The target is the glutaredoxin domain-containing protein of Wuchereria bancrofti.

Target sequence: MIQNHQVVLFSKTYCQYSIKLKHLIGKYNIRDKRVMELNLEPDMQLMQDYLKRRTGGIRTVPQLYVNGKFIGDYDTTERKERNGELARVFFRAGITPRRSQLVPHKRKC

Starting minibinder sequence: NSEEERFNRAFAARVLRERRRRVRRLRERGEGSRAGIKRETRELFREVAESNPGDEFARRFLRLLRREYLQ

Computed backbone of the complex, before any changes:
Amino acid sequence: MIQNHQVVLFSKTYCQYSIKLKHLIGKYNIRDKRVMELNLEPDMQLMQDYLKRRTGGIRTVPQLYVNGKFIGDYDTTERKERNGELARVFFRAGITPRRSQLVPHKRKC
Amino acid sequence: NSEEERFNRAFAARVLRERRRRVRRLRERGEGSRAGIKRETRELFREVAESNPGDEFARRFLRLLRREYLQ
């Protein structure tokens, strides 16, 4: 389940927000990641019912979990990336940005 | 813009790939009648719409696909 992997992402292959979230977290070096494509899973309804109970009624994708804790959908996770909160969540989990990210240039006015 | 166009093209390809996957599975189960494929295609397009709320390209693309595959 979601506690068997450090990072778990629930997704559907034809959901653009799922694809955007995959891209967003691709900035990080995540060795223990499980992507669950719900539309490809034989037990899709059971999985969606589980997610609904875990998140207080939310059945939609994407849903990101880190160490079993719900982090957010795309909008929430993107906001956390922009404000530095996602980097801190991943850092507490031992996950750092990939070395191949753009060479930093100063973003100052 | 070209980045958005490329993203939208990839989305369209993913939807069509999923349809091909579902049709293939129906045929493997002996359920590949014209009516069965049409019913599954309609269900897929509904699921894609529900999975992409507020996405204007998805809405327009699905309108075209419904005309092509369901009429």

All structures and binding effects described here come from computed models of the complex, not from measurement.

Step 1 applies F7R/F11Q to the starting design, the initial reference. In the binder's first helix, F7 lies against target Q16, I19 and K20, and F11 against target Y14 and Q16. The pair is predicted to impair binding. The variant cannot be placed reliably on the target, perhaps because two polar side chains replace rings that covered nonpolar surface.

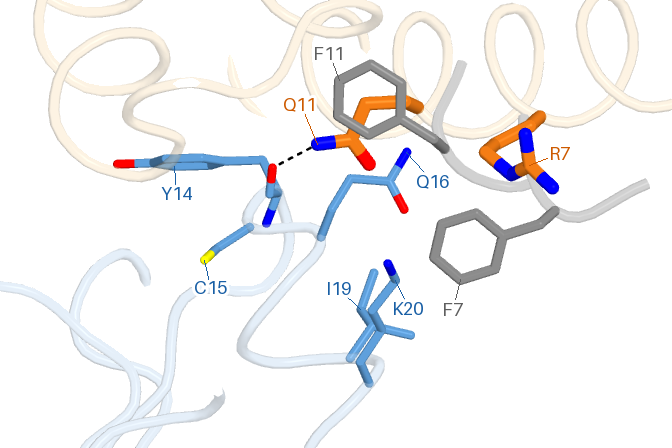
F7R/F11Q near target Y14, C15, Q16, I19 and K20, with old side chains gray, new ones orange and target residues blue. Dashes in these pictures mark polar contacts in a single prediction; some don't hold up in repeat predictions, and the text doesn't count them.

Step 2 tests F11Y/E18R. Binder F11 contacts target Y14 and Q16, while E18, further along the same helix, rests on Y14 and hydrogen-bonds to target N39. Under these mutations, predicted binding is much worse. No dependable binding mode emerges. The charge reversal may disturb the N39 bond, or the added hydroxyl may fit poorly.

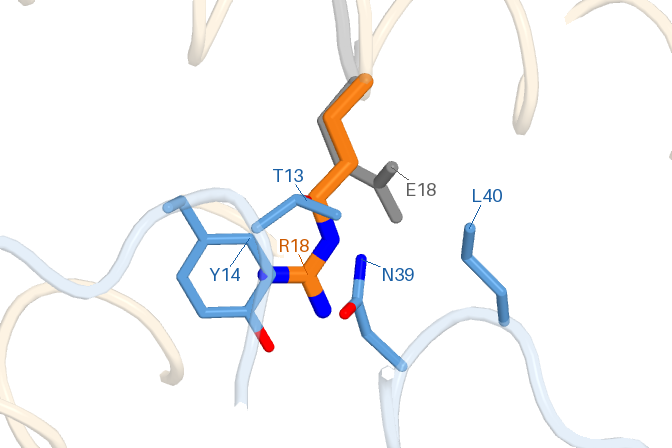
E18R, overlaid on the reference pose, with target T13, Y14, N39 and L40.

Step 3 introduces R14Q/E18W. Binder R14, also in the first helix, lies along target T13 and I19, and E18 engages Y14 and N39. Modeling suggests that the binder loses much of its affinity. Its position becomes uncertain, possibly because tryptophan is bulky and cannot accept a hydrogen bond as glutamate does.

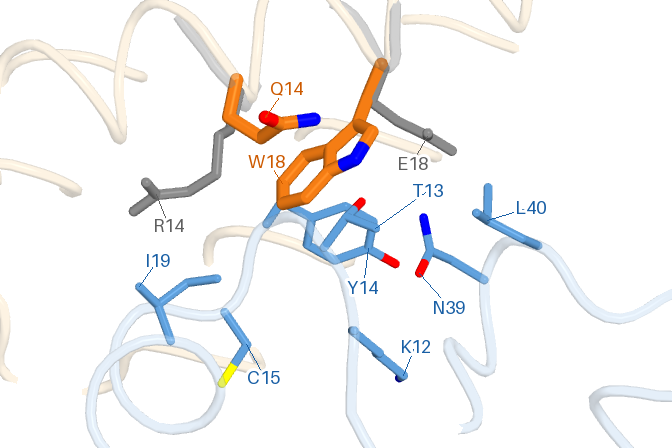
R14Q/E18W, overlaid on the reference pose, with target K12, T13, Y14, C15, I19, N39 and L40.

Step 4 combines R14V/E47W, replacing the arginine against target T13 and I19 and a second-helix glutamate that touches and hydrogen-bonds to target Y14. The modeled complex is likely far looser than with the reference. The model settles on no clear arrangement. Lost polar contact with Y14, or crowding by tryptophan, could contribute.

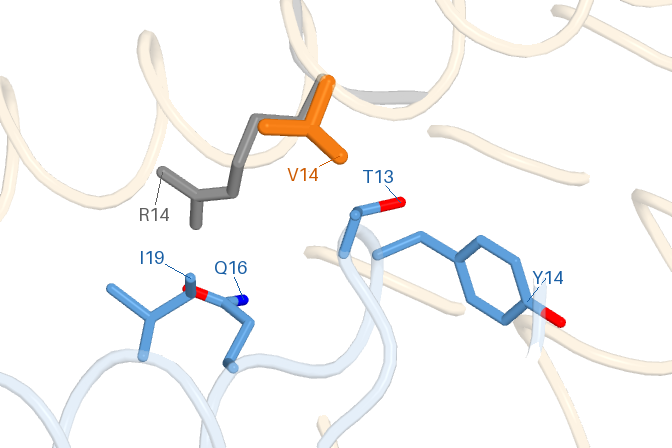
R14V, overlaid on the reference pose, with target T13, Y14, Q16 and I19.

Step 5 makes E18R/V48L. Binder E18 and V48 meet target Y14 from the first and second helices, respectively, and E18 also bonds to N39. The pair is expected to impair binding severely. The docking is unreliable, and one possibility is that two larger side chains leave too little room for the tyrosine.

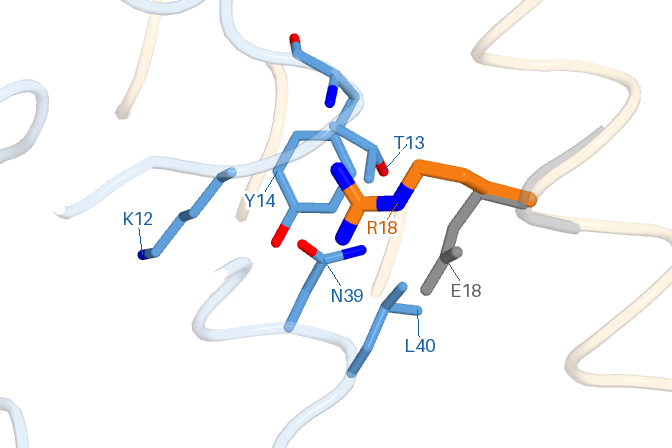
E18R, overlaid on the reference pose, with target K12, T13, Y14, N39 and L40.

Step 6 tests F7N alone, removing the ring that covers target Q16, I19 and K20. Under F7N, binding is expected to be worse. No trustworthy pose results, which suggests that, in this background, a small amide cannot replace the broad contact of phenylalanine.

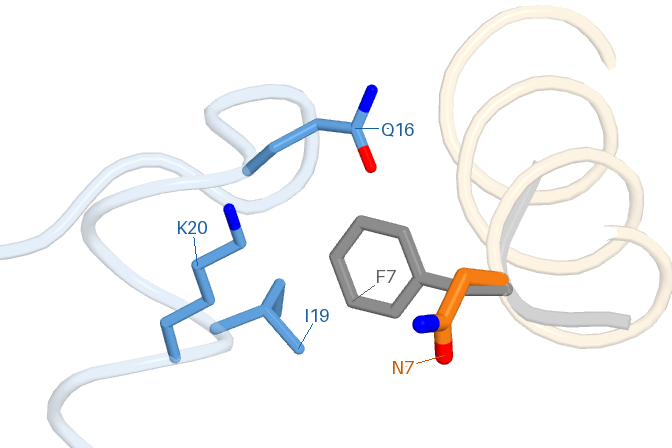
F7N, overlaid on the reference pose, with target Q16, I19 and K20.

Step 7 introduces R22L, at a first-helix position that only grazes target Y14. Modeling suggests that the binder gains affinity, and the variant becomes the reference. L22 makes no persistent contact with the target. Binder E18 gains a hydrogen bond to target T13 but loses its contacts with Y14 and N39, and binder R21 loses its bond to the N39 backbone. These shifts do not readily explain the gain.

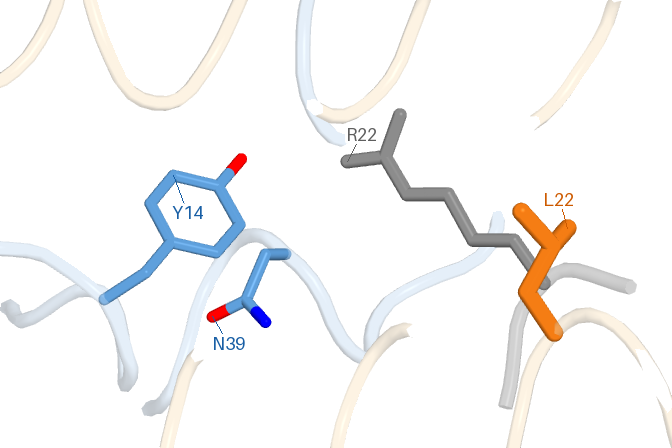
R22L with target Y14 and N39.

Step 8 applies E18M/N52P. Binder E18 now bonds to target T13, and N52, in the loop after the second helix, bonds to the backbone of target Y14 and Q16. The complex is predicted to be much looser than with the reference. No reliable pose is found. Neither new side chain can reproduce those hydrogen bonds, and proline may also distort the loop.

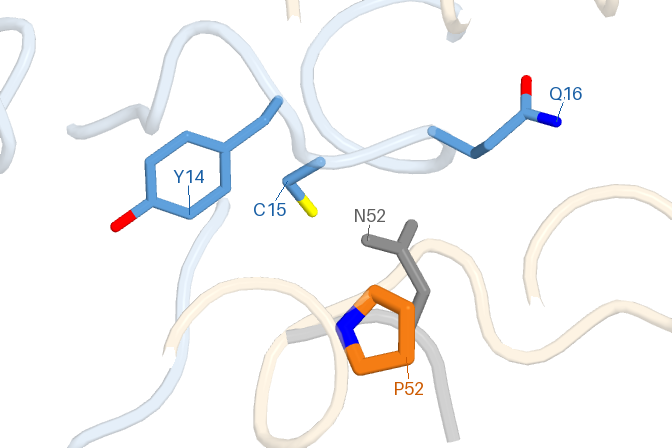
N52P, overlaid on the reference pose, with target Y14, C15 and Q16.

Step 9 combines F7N/L44F/S51D. In the current reference, binder F7 contacts target I19, K20 and H23, while L44 and S51 in the second helix both touch Y14. The combination is predicted to weaken binding greatly. The binder's placement is doubtful. Loss of the F7 ring may contribute, but the three effects cannot be separated.

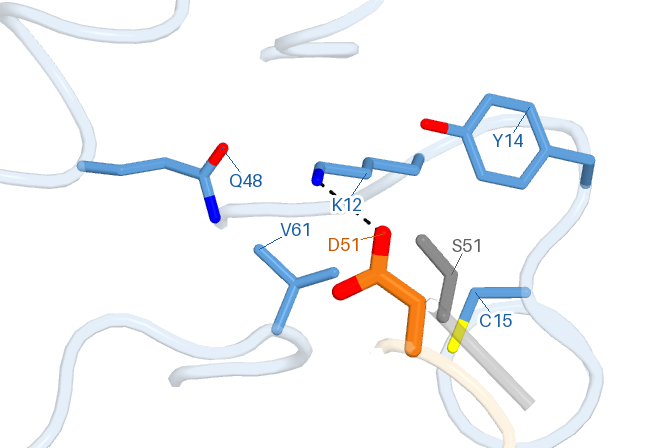
S51D with target K12, Y14, C15, Q48 and V61.

Step 10 tests A10Q/E18R. Binder A10, in the first helix, just brushes target I19, and E18 bonds to T13. Under this pair, computed binding is far worse. The complex is poorly defined. Every variant so far with arginine at position 18 fares badly, consistent with a preference for glutamate, although each carries a second mutation.

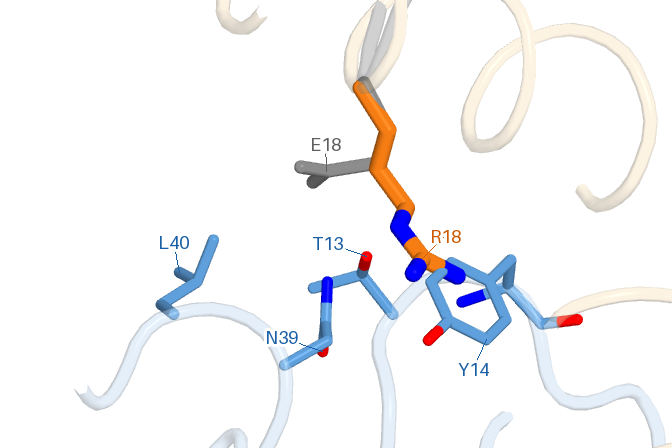
E18R, overlaid on the reference pose, with target T13, Y14, N39 and L40.

Step 11 makes F7M/R14F/E47R. Binder F7 covers target I19, K20 and H23, R14 touches T13 and sits near the like-charged target K22, and E47 bonds to Y14. Modeling suggests a large loss of affinity, with no convincing pose. Any relief of repulsion at position 14 is apparently outweighed, perhaps by the new ring's bulk or the charge reversal at position 47.

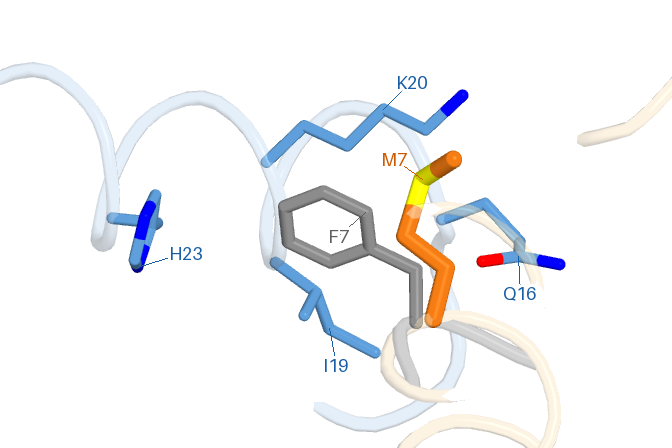
F7M, overlaid on the reference pose, with target Q16, I19, K20 and H23.

Step 12 applies F7N alone to the reference carrying L22, where F7 rests on target I19, K20 and H23. The modeled complex is likely far looser. N7 hydrogen-bonds to H23, and binder D55 gains contact with target Q16, but these seem insufficient to replace the surface buried by the ring.

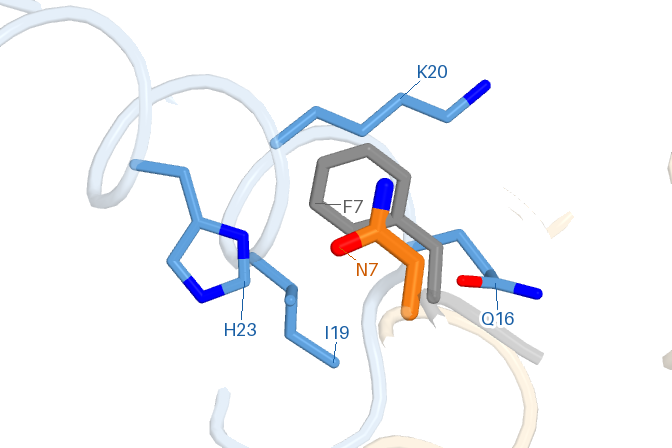
F7N with target Q16, I19, K20 and H23.

Step 13 combines F7N/R14G/L44F. Binder F7 contacts target I19, K20 and H23, R14 lies on T13 near target K22, and L44 touches Y14. The combination is predicted to improve binding and becomes the reference. N7 bonds to H23 and also touches I19, G14 only skims T13 and Y14, and F44 rests against Y14. Binder A10 gains contact with I19, and V15 and E18 with Y14, while E18 loses its T13 bond. Removing the arginine may relieve repulsion and let the helix settle closer. Since F7N alone is unfavorable, its effect seems to depend on the accompanying mutations, though no variant isolates either of them.

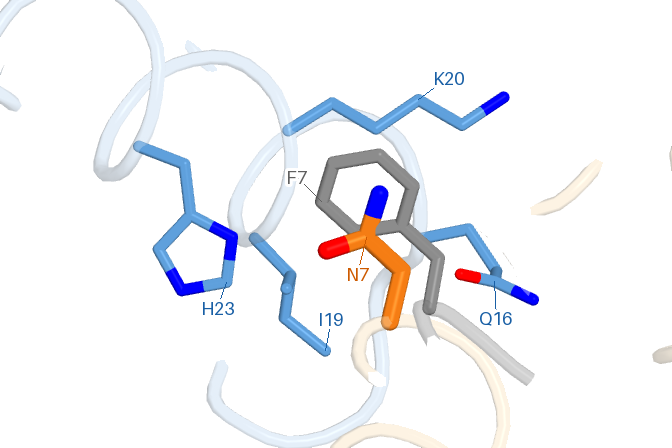
F7N with target Q16, I19, K20 and H23.

Step 14 introduces L22R/V23I at two first-helix positions without lasting target contact. Under this pair, predicted binding is better, and the variant becomes the reference. The restored R22 lightly touches target Y14 and M44, I23 stays out of contact, and binder E47 loses a salt bridge to target K12 and its packing against Y14. The contacts do not account for the gain, and both directions of exchange at position 22 have now appeared in improved designs.

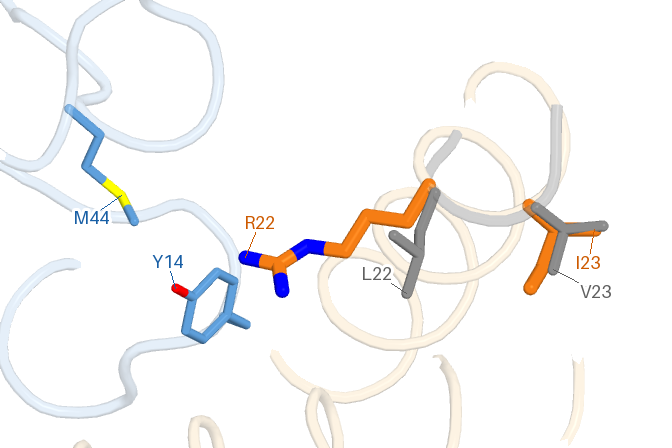
L22R/V23I with target Y14 and M44.

Step 15 tests N7F/V15S. Binder N7 touches target I19 and bonds to H23, and V15 lies against Y14. Modeling suggests that the binder loses much of its affinity. No secure pose remains. Serine removes nonpolar contact with the tyrosine, and phenylalanine may no longer fit the remodeled interface.

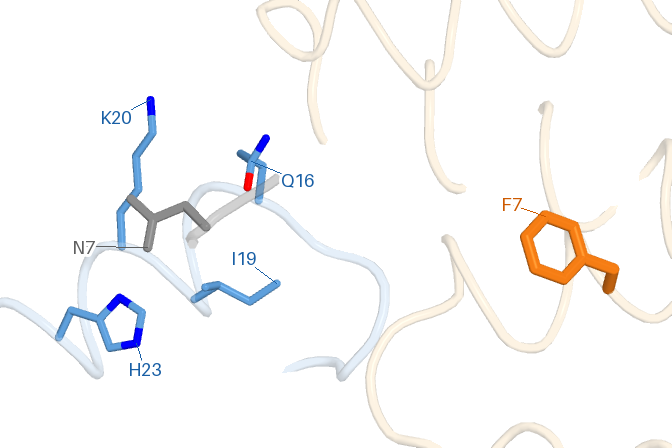
N7F, overlaid on the reference pose, with target Q16, I19, K20 and H23.

Step 16 applies F11N/E18Q/F57P. Binder F11 contacts target Y14 and Q16, E18 touches Y14 and again bonds to N39, and F57 in the third helix grazes Q16. The complex is expected to be much looser than with the reference. Its geometry is uncertain. Plausible causes include the lost ring at position 11, the lost charge at 18 and a helix disrupted by proline.

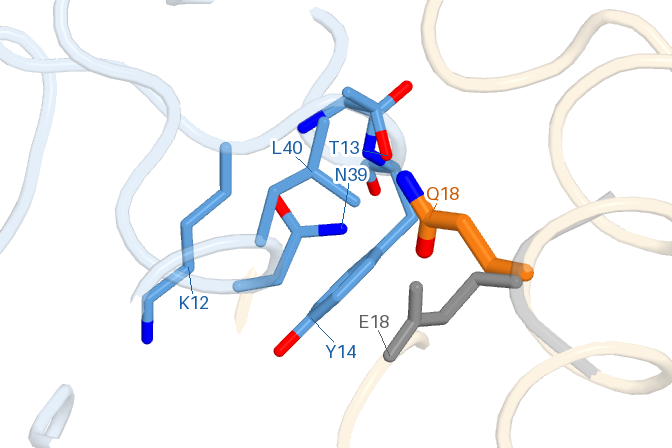
E18Q, overlaid on the reference pose, with target K12, T13, Y14, N39 and L40.

Step 17 makes A12K/S51D. Binder A12, in the first helix, has no stable target contact, and S51 touches target Y14. The pair is predicted to improve binding and becomes the reference. The binder's new K12 makes no steady contact, whereas D51 keeps the Y14 contact and forms a salt bridge with target K12. Binder N52 gains contact with target C15, and E47 loses its bond to Y14. The charge pair is a plausible cause, but S51D is not tested alone and also appears in the unfavorable step 9.

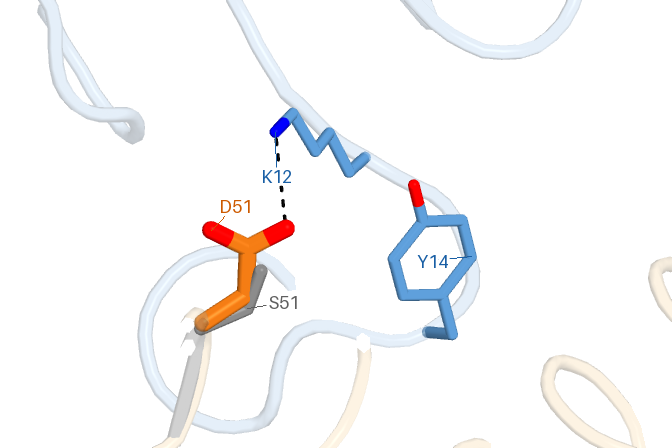
S51D with target K12 and Y14.

The step 17 variant is the best overall, carrying F7N, A12K, R14G, V23I, L44F and S51D. It is predicted to bind far better than the starting design, with a confidently modeled interface.

Final sequence: NSEEERNNRAFKAGVLRERRRRIRRLRERGEGSRAGIKRETREFFREVAEDNPGDEFARRFLRLLRREYLQ

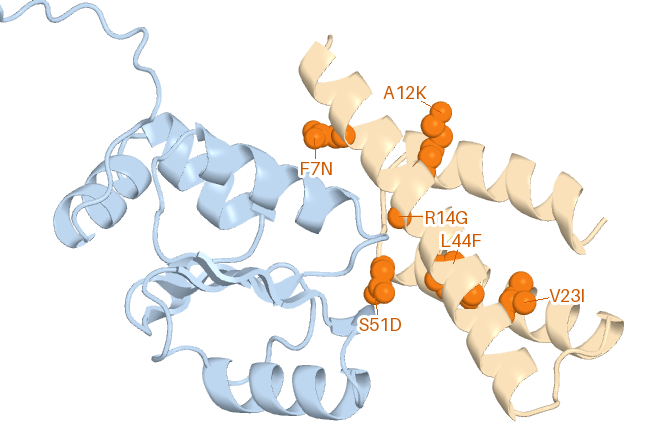
The final complex, with the target pale blue, the binder pale orange and side chains that differ from the start as orange spheres.

The predictions favor a binder that surrounds target Y14 with aromatic and aliphatic side chains from two helices, here F11, V15, F44 and V48, with R22 supplying a hydrogen bond. Polar groups secure the edges. Binder E18 and R21 bond to target N39, an acidic residue at position 51 pairs with target K12, and the loop residues N52 and P53 bond to the Y14 and Q16 backbone and to Y17, respectively. Along the target helix, binder N8 bonds to Q16, A10 touches I19 and R6 lies against H23. Position 7 depends on context: phenylalanine is favored over asparagine while R14 and L44 are present, whereas asparagine, bonded to H23, serves alongside G14 and F44.

The models argue against replacing E18, placing polar residues at positions 11 or 15, putting proline at 52, or putting tryptophan or arginine at 47. They also lean toward a minimal, uncharged residue at binder position 14, near target K22. These preferences come from combined mutations, so each is less certain than the overall pattern of nonpolar packing around Y14 bordered by matched polar contacts.